The target was a bacterial YcfA-like protein: MKKNEVERLFKKLELKTRSTGHNYGWLTVNEKKILRVHYSHGKGDIPDKIVSKIRGQLKLSLKDFKDLIDCSLNYNNYINILKQKGIID

The starting design was an 88-residue minibinder: HLSEEELVDAQEREFFGGISERDIEEFRRLSERSFRNFRRDLREDFREAAREYLRTGNERAYREEFRSLARVYREQFLGDLRLLRGLQ

Structure prediction before any mutation:
């Protein structure tokens, strides 16, 4: 997985990051911090183990995660998945 | 009348009090750098919550925010520990 694909994902989910980095952010819904997405990686493509960690932090199946990356699953679809899982009221 | 730093220190103590000492020692042993980075991020979020509490005086919201942050960070602590074990 390419690093710019992760950056686009952070932007798509409107993750709130700190001034010091783009390697982590909070999914915030109605001003509540719901999920934290974070990874540590140097230069180059993201290893499969790190990609799997990011997917697990997002609480997504492999299919839904791929759909989120390729834009067939949008932000509202993702929020609804979290509601169905009971992570968001 | 606790200061921001005292609030963060108290939150961190309570946070790690919910994790076994064996897991804490193992995480630090496997990667001291990852542990420092985890702790730094945790304390920055606790500091933000402490600042909001000091501004508003809303203790109930402060406790609710701590519970939410602690739940997420404890899950991630164990997840990061599993990842570190797999790299050995």
């Amino acid at each position: 997985m390419k690093k710019n694909e992760v950056e686009r994902l952070f932007k798509k989910l409107e993750l709130k990051t700190r001034s010091t980095g783009h390697n982590y952010g909070w999914l915030t819904v109605n001003e509540k911090k719901i999920l934290r997405v974070h990874y540590s990686h140097g230069k180059g493509d993201i290893p499969d183990k790190i990609v799997s960690k990011i997917r697990g932090q997002l609480k997504l199946s492999l299919k839904d995660f791929k759909d989120l990356i390729d834009c067939s699953l949008n932000y509202n679809n993702y929020i609804n998945i979290l509601k169905q899982k009971g992570i968001i009221d | 009348h606790l200061s921001e730093e005292e609030l963060v220190d108290a939150q961190e103590r309570e946070f790690f009090g919910g994790i076994s000492e064996r897991d804490i020692e193992e995480f630090r042993r496997l990667s001291e750098r990852s542990f420092r980075n985890f702790r730094r991020d945790l304390r920055e979020d606790f500091r933000e919550a402490a600042r909001e509490y000091l501004r508003t005086g809303n203790e109930r919201a402060y406790r609710e925010e701590f519970r939410s942050l602690a739940r997420v960070y404890r899950e991630q602590f164990l997840g990061d520990l599993r990842l570190l074990r797999g790299l050995q």

The site on the target was rich in positive charge. Its strands carried K33 and R36 among aromatic and hydrophobic residues such as Y24, W26 and L35. Loops added R18, H22 and K59, and a helical stretch added K49, I50 and K53. The binder faced this surface with its third and fourth helices.

Each mutant was made from the best design up to that point, called the working design. However plausible they look, the structures and binding effects here were all computed, not measured.

## Mutant 1: Y73Q

With Y73Q in helix 4, binding was expected to decrease relative to the starting design. Y73 had rested against the target's W26 and R36 and hydrogen-bonded to R36, while the mutant could not be placed reliably. Glutamine can form hydrogen bonds too, so the missing aromatic ring was a likely cause.

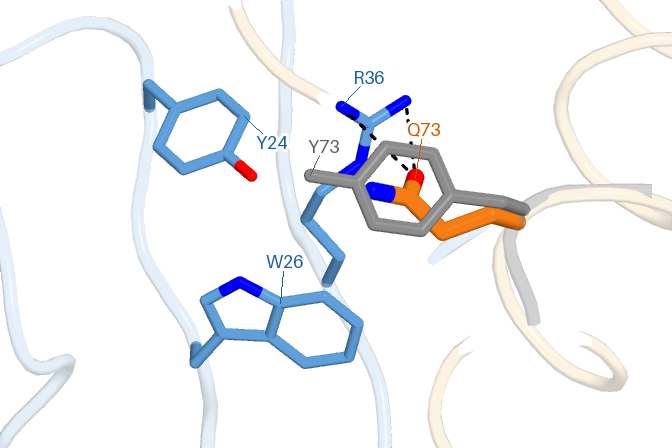
Y73Q near target Y24, W26 and R36, with the old side chain in gray, the new one in orange and target residues in blue. Throughout, dashed lines are the polar contacts of just the one model drawn; the text counts only contacts that most of the models share.

## Mutant 2: S68T

S68T, also in helix 4, gave a binder predicted to be tighter. Serine had only grazed the target's K33, whereas threonine settled against it, probably because its extra methyl group met the lysine's hydrocarbon stem. The binder's D45 lost its salt bridge to K33, but the mutant still became the working design.

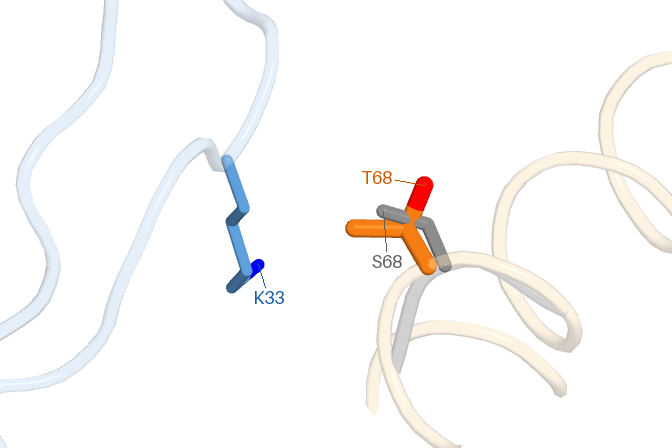
S68T beside the target's K33.

## Mutant 3: D41N and E48K

Predicted affinity fell sharply with D41N and E48K in helix 3. D41 had touched the target's Y24 and formed a salt bridge with R36, and E48 had paired with the target's R18 and K33. No dependable complex emerged. Removing one negative charge and reversing another plausibly suited this basic surface poorly, though the pair could not show which mattered more.

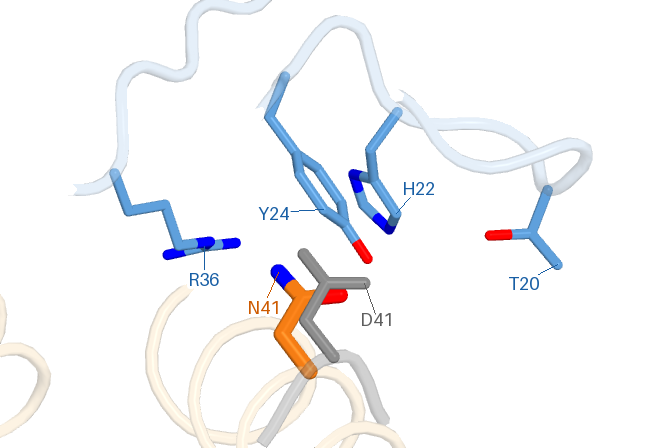
D41N with target residues T20, H22, Y24 and R36.

## Mutant 4: D45E

D45E, in helix 3, brought a large decline in computed affinity. D45 had formed a salt bridge with the target's R18 and had lain against W26, hydrogen-bonding to it. The mutant's placement was uncertain. Glutamate keeps the charge but reaches one carbon farther, which suggests that the acid's exact position mattered.

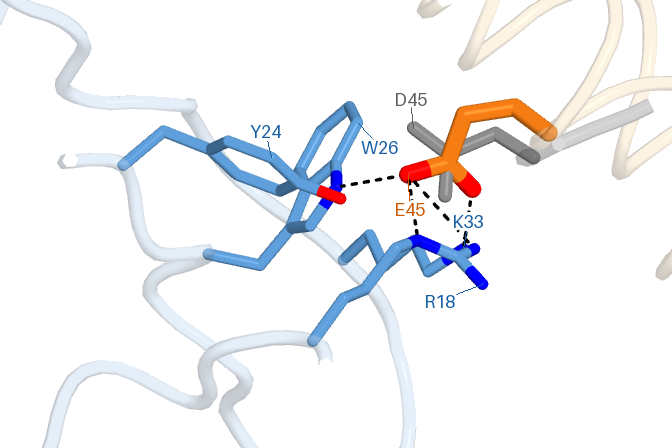
D45E among the target's R18, Y24, W26 and K33.

## Mutant 5: D45L

With D45L at the same position, binding was again expected to drop steeply. Leucine is close to aspartate in shape, but it cannot make the polar contacts with the target's R18 and W26, and no convincing bound arrangement appeared. Taken with D45E, this pointed to a need for a short, polar side chain.

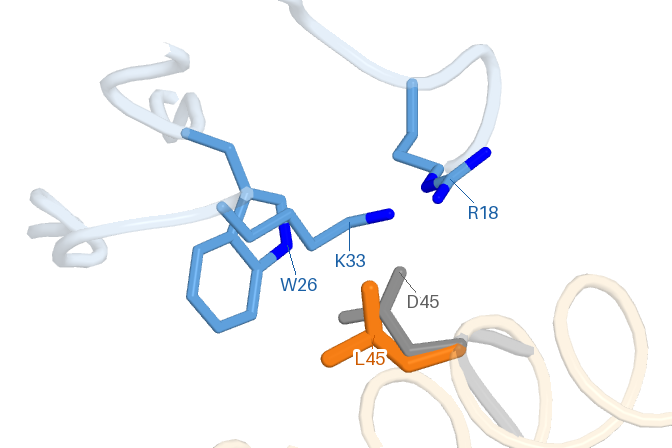
D45L laid onto the earlier design's pose, near target R18, W26 and K33.

## Mutant 6: Y73D

The Y73D binder was predicted to be looser than the working design. An acid near the target's R36 might seem attractive, yet the mutant found no clear way to sit. Like glutamine, aspartate lacks the broad ring that tyrosine had laid against the target's W26 and R36, and charge apparently could not compensate.

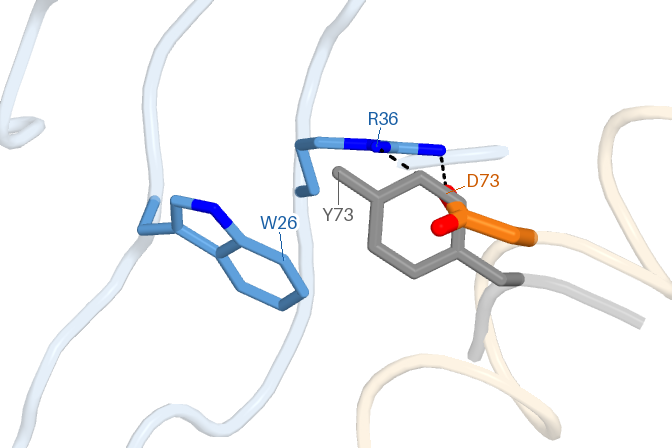
Y73D next to the target's W26 and R36.

## Mutant 7: E44D and L69I

Modelled affinity increased with E44D in helix 3 and L69I in helix 4. In the working design E44 had simply leaned on the target's R18, while the shorter aspartate formed a salt bridge with it. I69 kept leucine's contact with the target's W26 but not with K33.

Elsewhere, the binder's V72 gained contact with the target's R36, and the backbone of binder G86 lost a hydrogen bond to target K49. Either the new ion pair or the altered packing could have helped. Both mutations were carried forward.

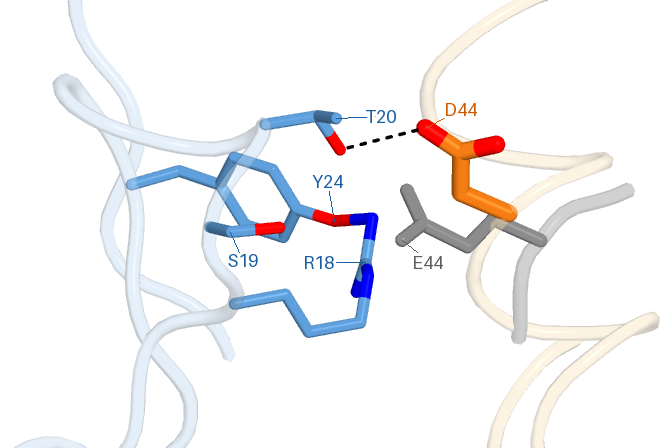
E44D with target residues R18, S19, T20 and Y24.

## Mutant 8: D41W and Y73D

Combining D41W with Y73D produced a steep decline in predicted affinity. The mutations removed both D41's salt bridge and Y73's ring from around the target's R36, and the complex could not be modelled with confidence. Y73D had already been unfavorable alone, and a bulky, uncharged tryptophan may have added to the damage.

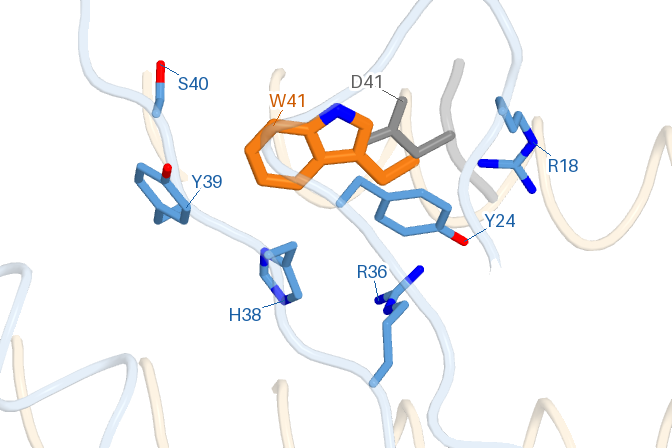
D41W near target residues including R18, Y24, R36 and H38.

## Mutant 9: D44I and R71Y

Once D44I and R71Y were introduced, binding was expected to weaken greatly. I44 still touched the target's R18 but could not form aspartate's salt bridge. In helix 4, R71 had only brushed the target's I34, and Y71 made no lasting contact. The binder's G86 regained its hydrogen bond to target K49. These modest changes did not readily explain so large a drop, and neither mutation was tested alone.

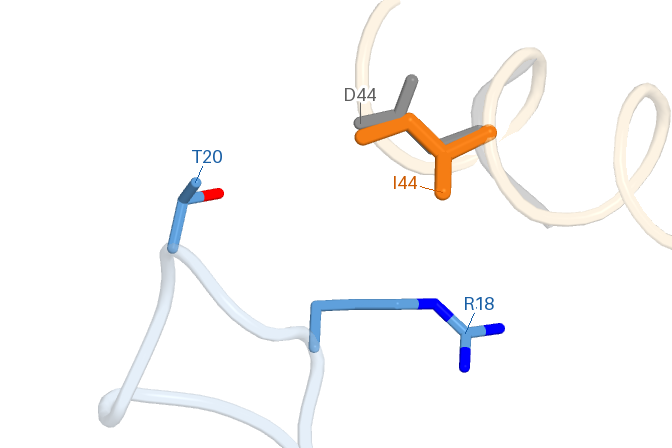
D44I beside the target's R18 and T20.

## Mutant 10: Q76N

Q76N, in helix 4, was modelled as a tighter binder. Q76 had lain along the target's R36, with hydrogen bonding that included its backbone. The shorter asparagine gave up the backbone bond but still hydrogen-bonded to R36, and it now met the target's H38.

Other binder residues gained too: V72 reached target L35, D80 hydrogen-bonded to H38, and the G86 backbone bonded to K49. The shorter side chain may have let the whole helix seat better. This became the working design.

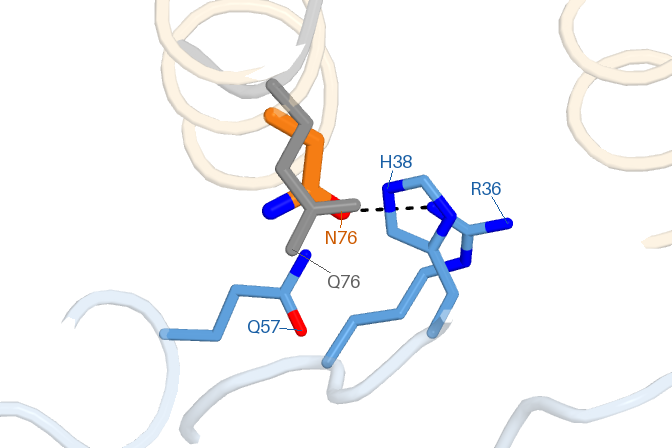
Q76N with the target's R36, H38 and Q57.

## Mutant 11: D44W

Predicted affinity was maintained with D44W. In the current working design, D44 touched the target's R18 and made a backbone hydrogen bond to it, and tryptophan kept only the packing. R18 traded its salt bridges with the binder's D45 and E48 for one with D41, so gains and losses may have cancelled. The mutation was not adopted.

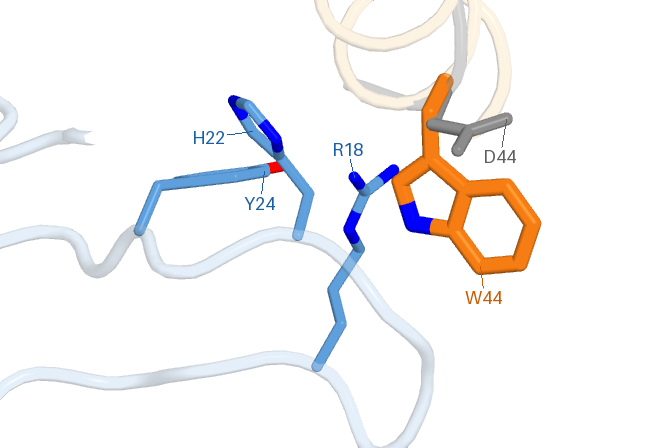
D44W near target R18, H22 and Y24.

## Mutant 12: V72W and G86Q

V72W and G86Q, both in helix 4, led to a large decline in modelled affinity. V72 had nestled among the target's W26, L35 and R36, and G86 had bonded to target K49 through its backbone. The mutant had no trustworthy placement. Tryptophan was plausibly too big for valine's niche, although G86Q could have contributed.

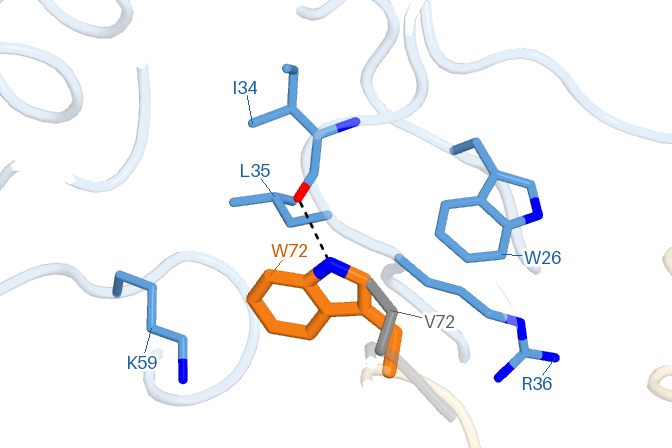
V72W among the target's W26, I34, L35, R36 and K59.

## Mutant 13: T68Y

With T68Y, binding was expected to fall far below that of the working design. Threonine had fitted against the target's K33, but with tyrosine the binder's position became uncertain. The space apparently welcomed the small step up from serine and had no room for an aromatic ring.

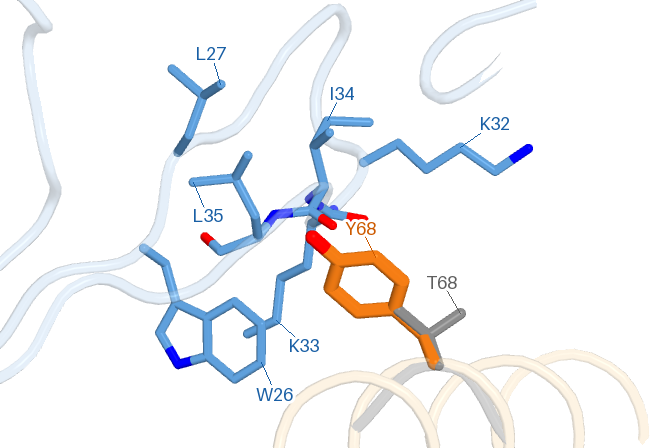
T68Y laid onto the earlier design's pose, near target residues including W26, K33, I34 and L35.

## Mutant 14: D41N

On its own, D41N was predicted to loosen binding. Asparagine stayed against the target's Y24 but lost aspartate's salt bridge to R36 and its hydrogen bond to H22. Since the two side chains are nearly the same size, this was the cleanest evidence that negative charge mattered at position 41.

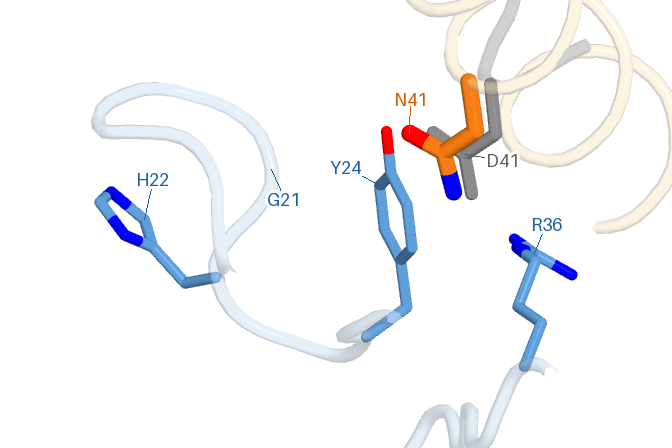
D41N with target G21, H22, Y24 and R36.

## Mutant 15: R40N

Computed affinity held steady with R40N in helix 3. R40 had touched and hydrogen-bonded to the target's H22, whereas asparagine made no persistent contact. That loop interaction seemed to be worth little overall, perhaps because it also brought a positive charge close to a basic surface. The working design kept R40.

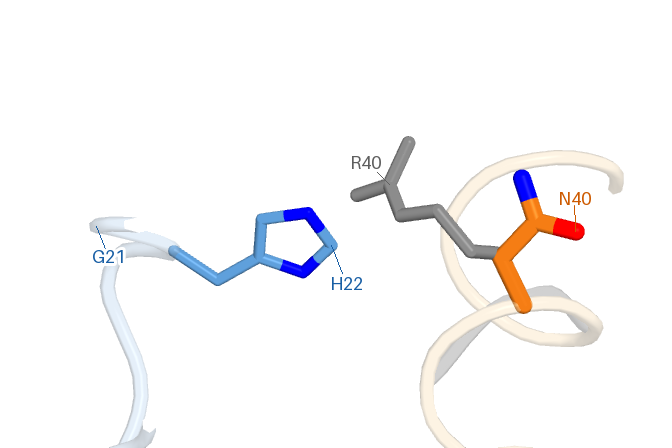
R40N beside the target's G21 and H22.

## Mutant 16: Q11L and D41N

Pairing Q11L with D41N caused a large decline in predicted affinity. N41 lost aspartate's bonds to the target's H22 and R36, and only skimmed R18, Y24 and R36. Position 11, in helix 1, had no stable target contact before or after. The drop exceeded that of D41N alone, so Q11L may have acted indirectly through the binder's own fold.

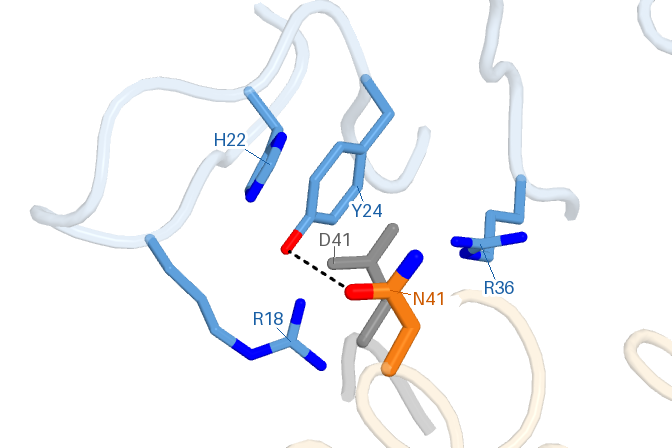
D41N near the target's R18, H22, Y24 and R36.

## Mutant 17: G86R

With G86R, near the end of helix 4, binding was expected to stay level. Glycine's backbone hydrogen bond to the target's K49 gave way to a glancing contact, suggesting that this bond at the edge of the interface was dispensable. G86 was retained.

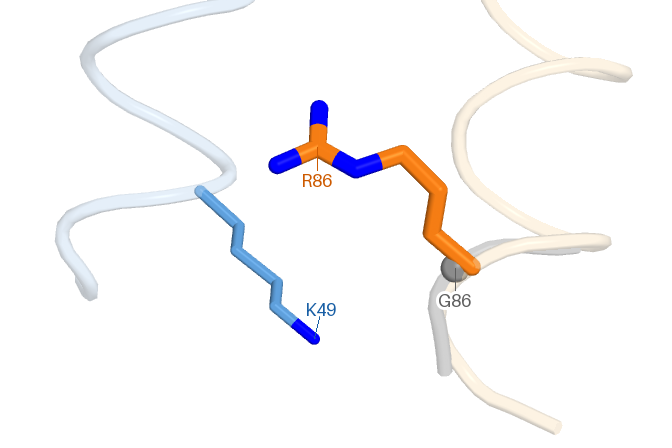
G86R next to the target's K49.

## Mutant 18: E64R and D80L

E64R and D80L, in helix 4, gave a binder predicted to be much looser. E64 had made no regular target contact, but D80 had hydrogen-bonded to the target's H38 and formed a salt bridge with K53. The mutant could not be positioned reliably. Losing D80's polar contacts was a plausible cause, though the charge reversal at 64 may also have weakened attraction to the site.

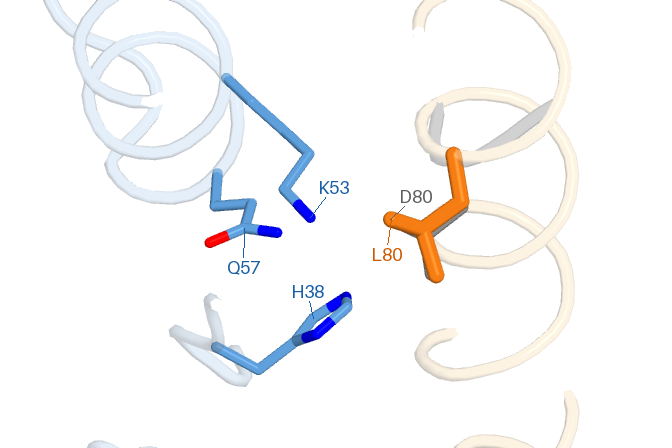
D80L laid onto the earlier design's pose, with target H38, K53 and Q57.

## Mutant 19: D44W and L83F

Predicted affinity increased when D44W was combined with L83F in helix 4. W44 behaved as before, resting on the target's R18 as that arginine switched from the binder's D45 and E48 to D41. L83 had touched the target's K49 and K53, and phenylalanine kept those contacts while also reaching I50.

Because D44W alone had been neutral in the same working design, the gain probably came from the larger ring at 83 covering more hydrophobic surface. Both mutations were kept.

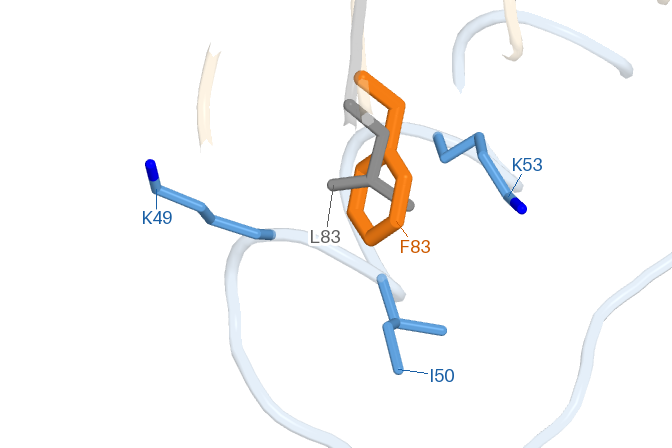
L83F with the target's K49, I50 and K53.

## The final design

The last mutant was the best overall, and it was predicted to bind far better than the starting design. Relative to the start, it carried E44W, S68T, L69I, Q76N and L83F.

Its sequence was: HLSEEELVDAQEREFFGGISERDIEEFRRLSERSFRNFRRDLRWDFREAAREYLRTGNERAYREEFRTIARVYRENFLGDLRFLRGLQ

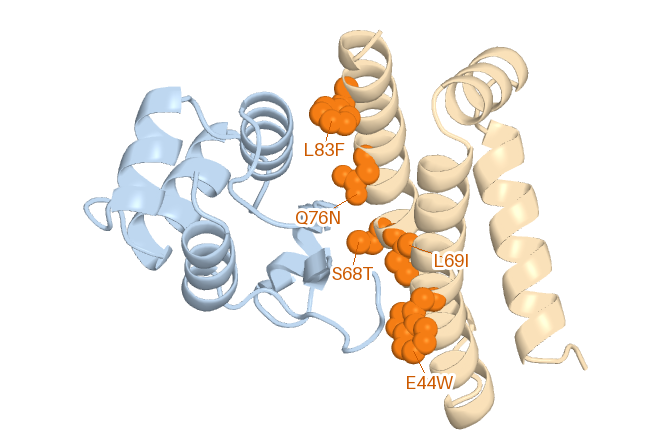
The whole final complex, with the target in pale blue, the binder in pale orange and side chains that differ from the start as orange spheres.

## What this target wants

The predictions favored well-placed acids facing the target's basic and polar residues. In the final design, the binder's D41 paired with target R18 and R36, and its D45 hydrogen-bonded to target Y24 and W26. Every replacement tried at these positions fared worse than aspartate. The binder's D80, which engaged target H38 and K53, also looked worth keeping, though it was only changed as part of a pair.

Along helix 4, the predictions favored matching size to space: a small threonine at 68 against target K33, tyrosine at 73 against W26 and R36, a short asparagine at 76 by R36 and H38, and phenylalanine at 83 across K49, I50 and K53. A compact valine probably suited 72. Binder positions 40 and 86 were more forgiving, and 44 accepted either aspartate or tryptophan.

The changes to avoid, by these predictions, were neutralizing D41, lengthening D45 or making it hydrophobic, removing the ring at 73, and crowding 68 or probably 72 with a large aromatic. Swapping acids for bases also looked risky against so positive a site.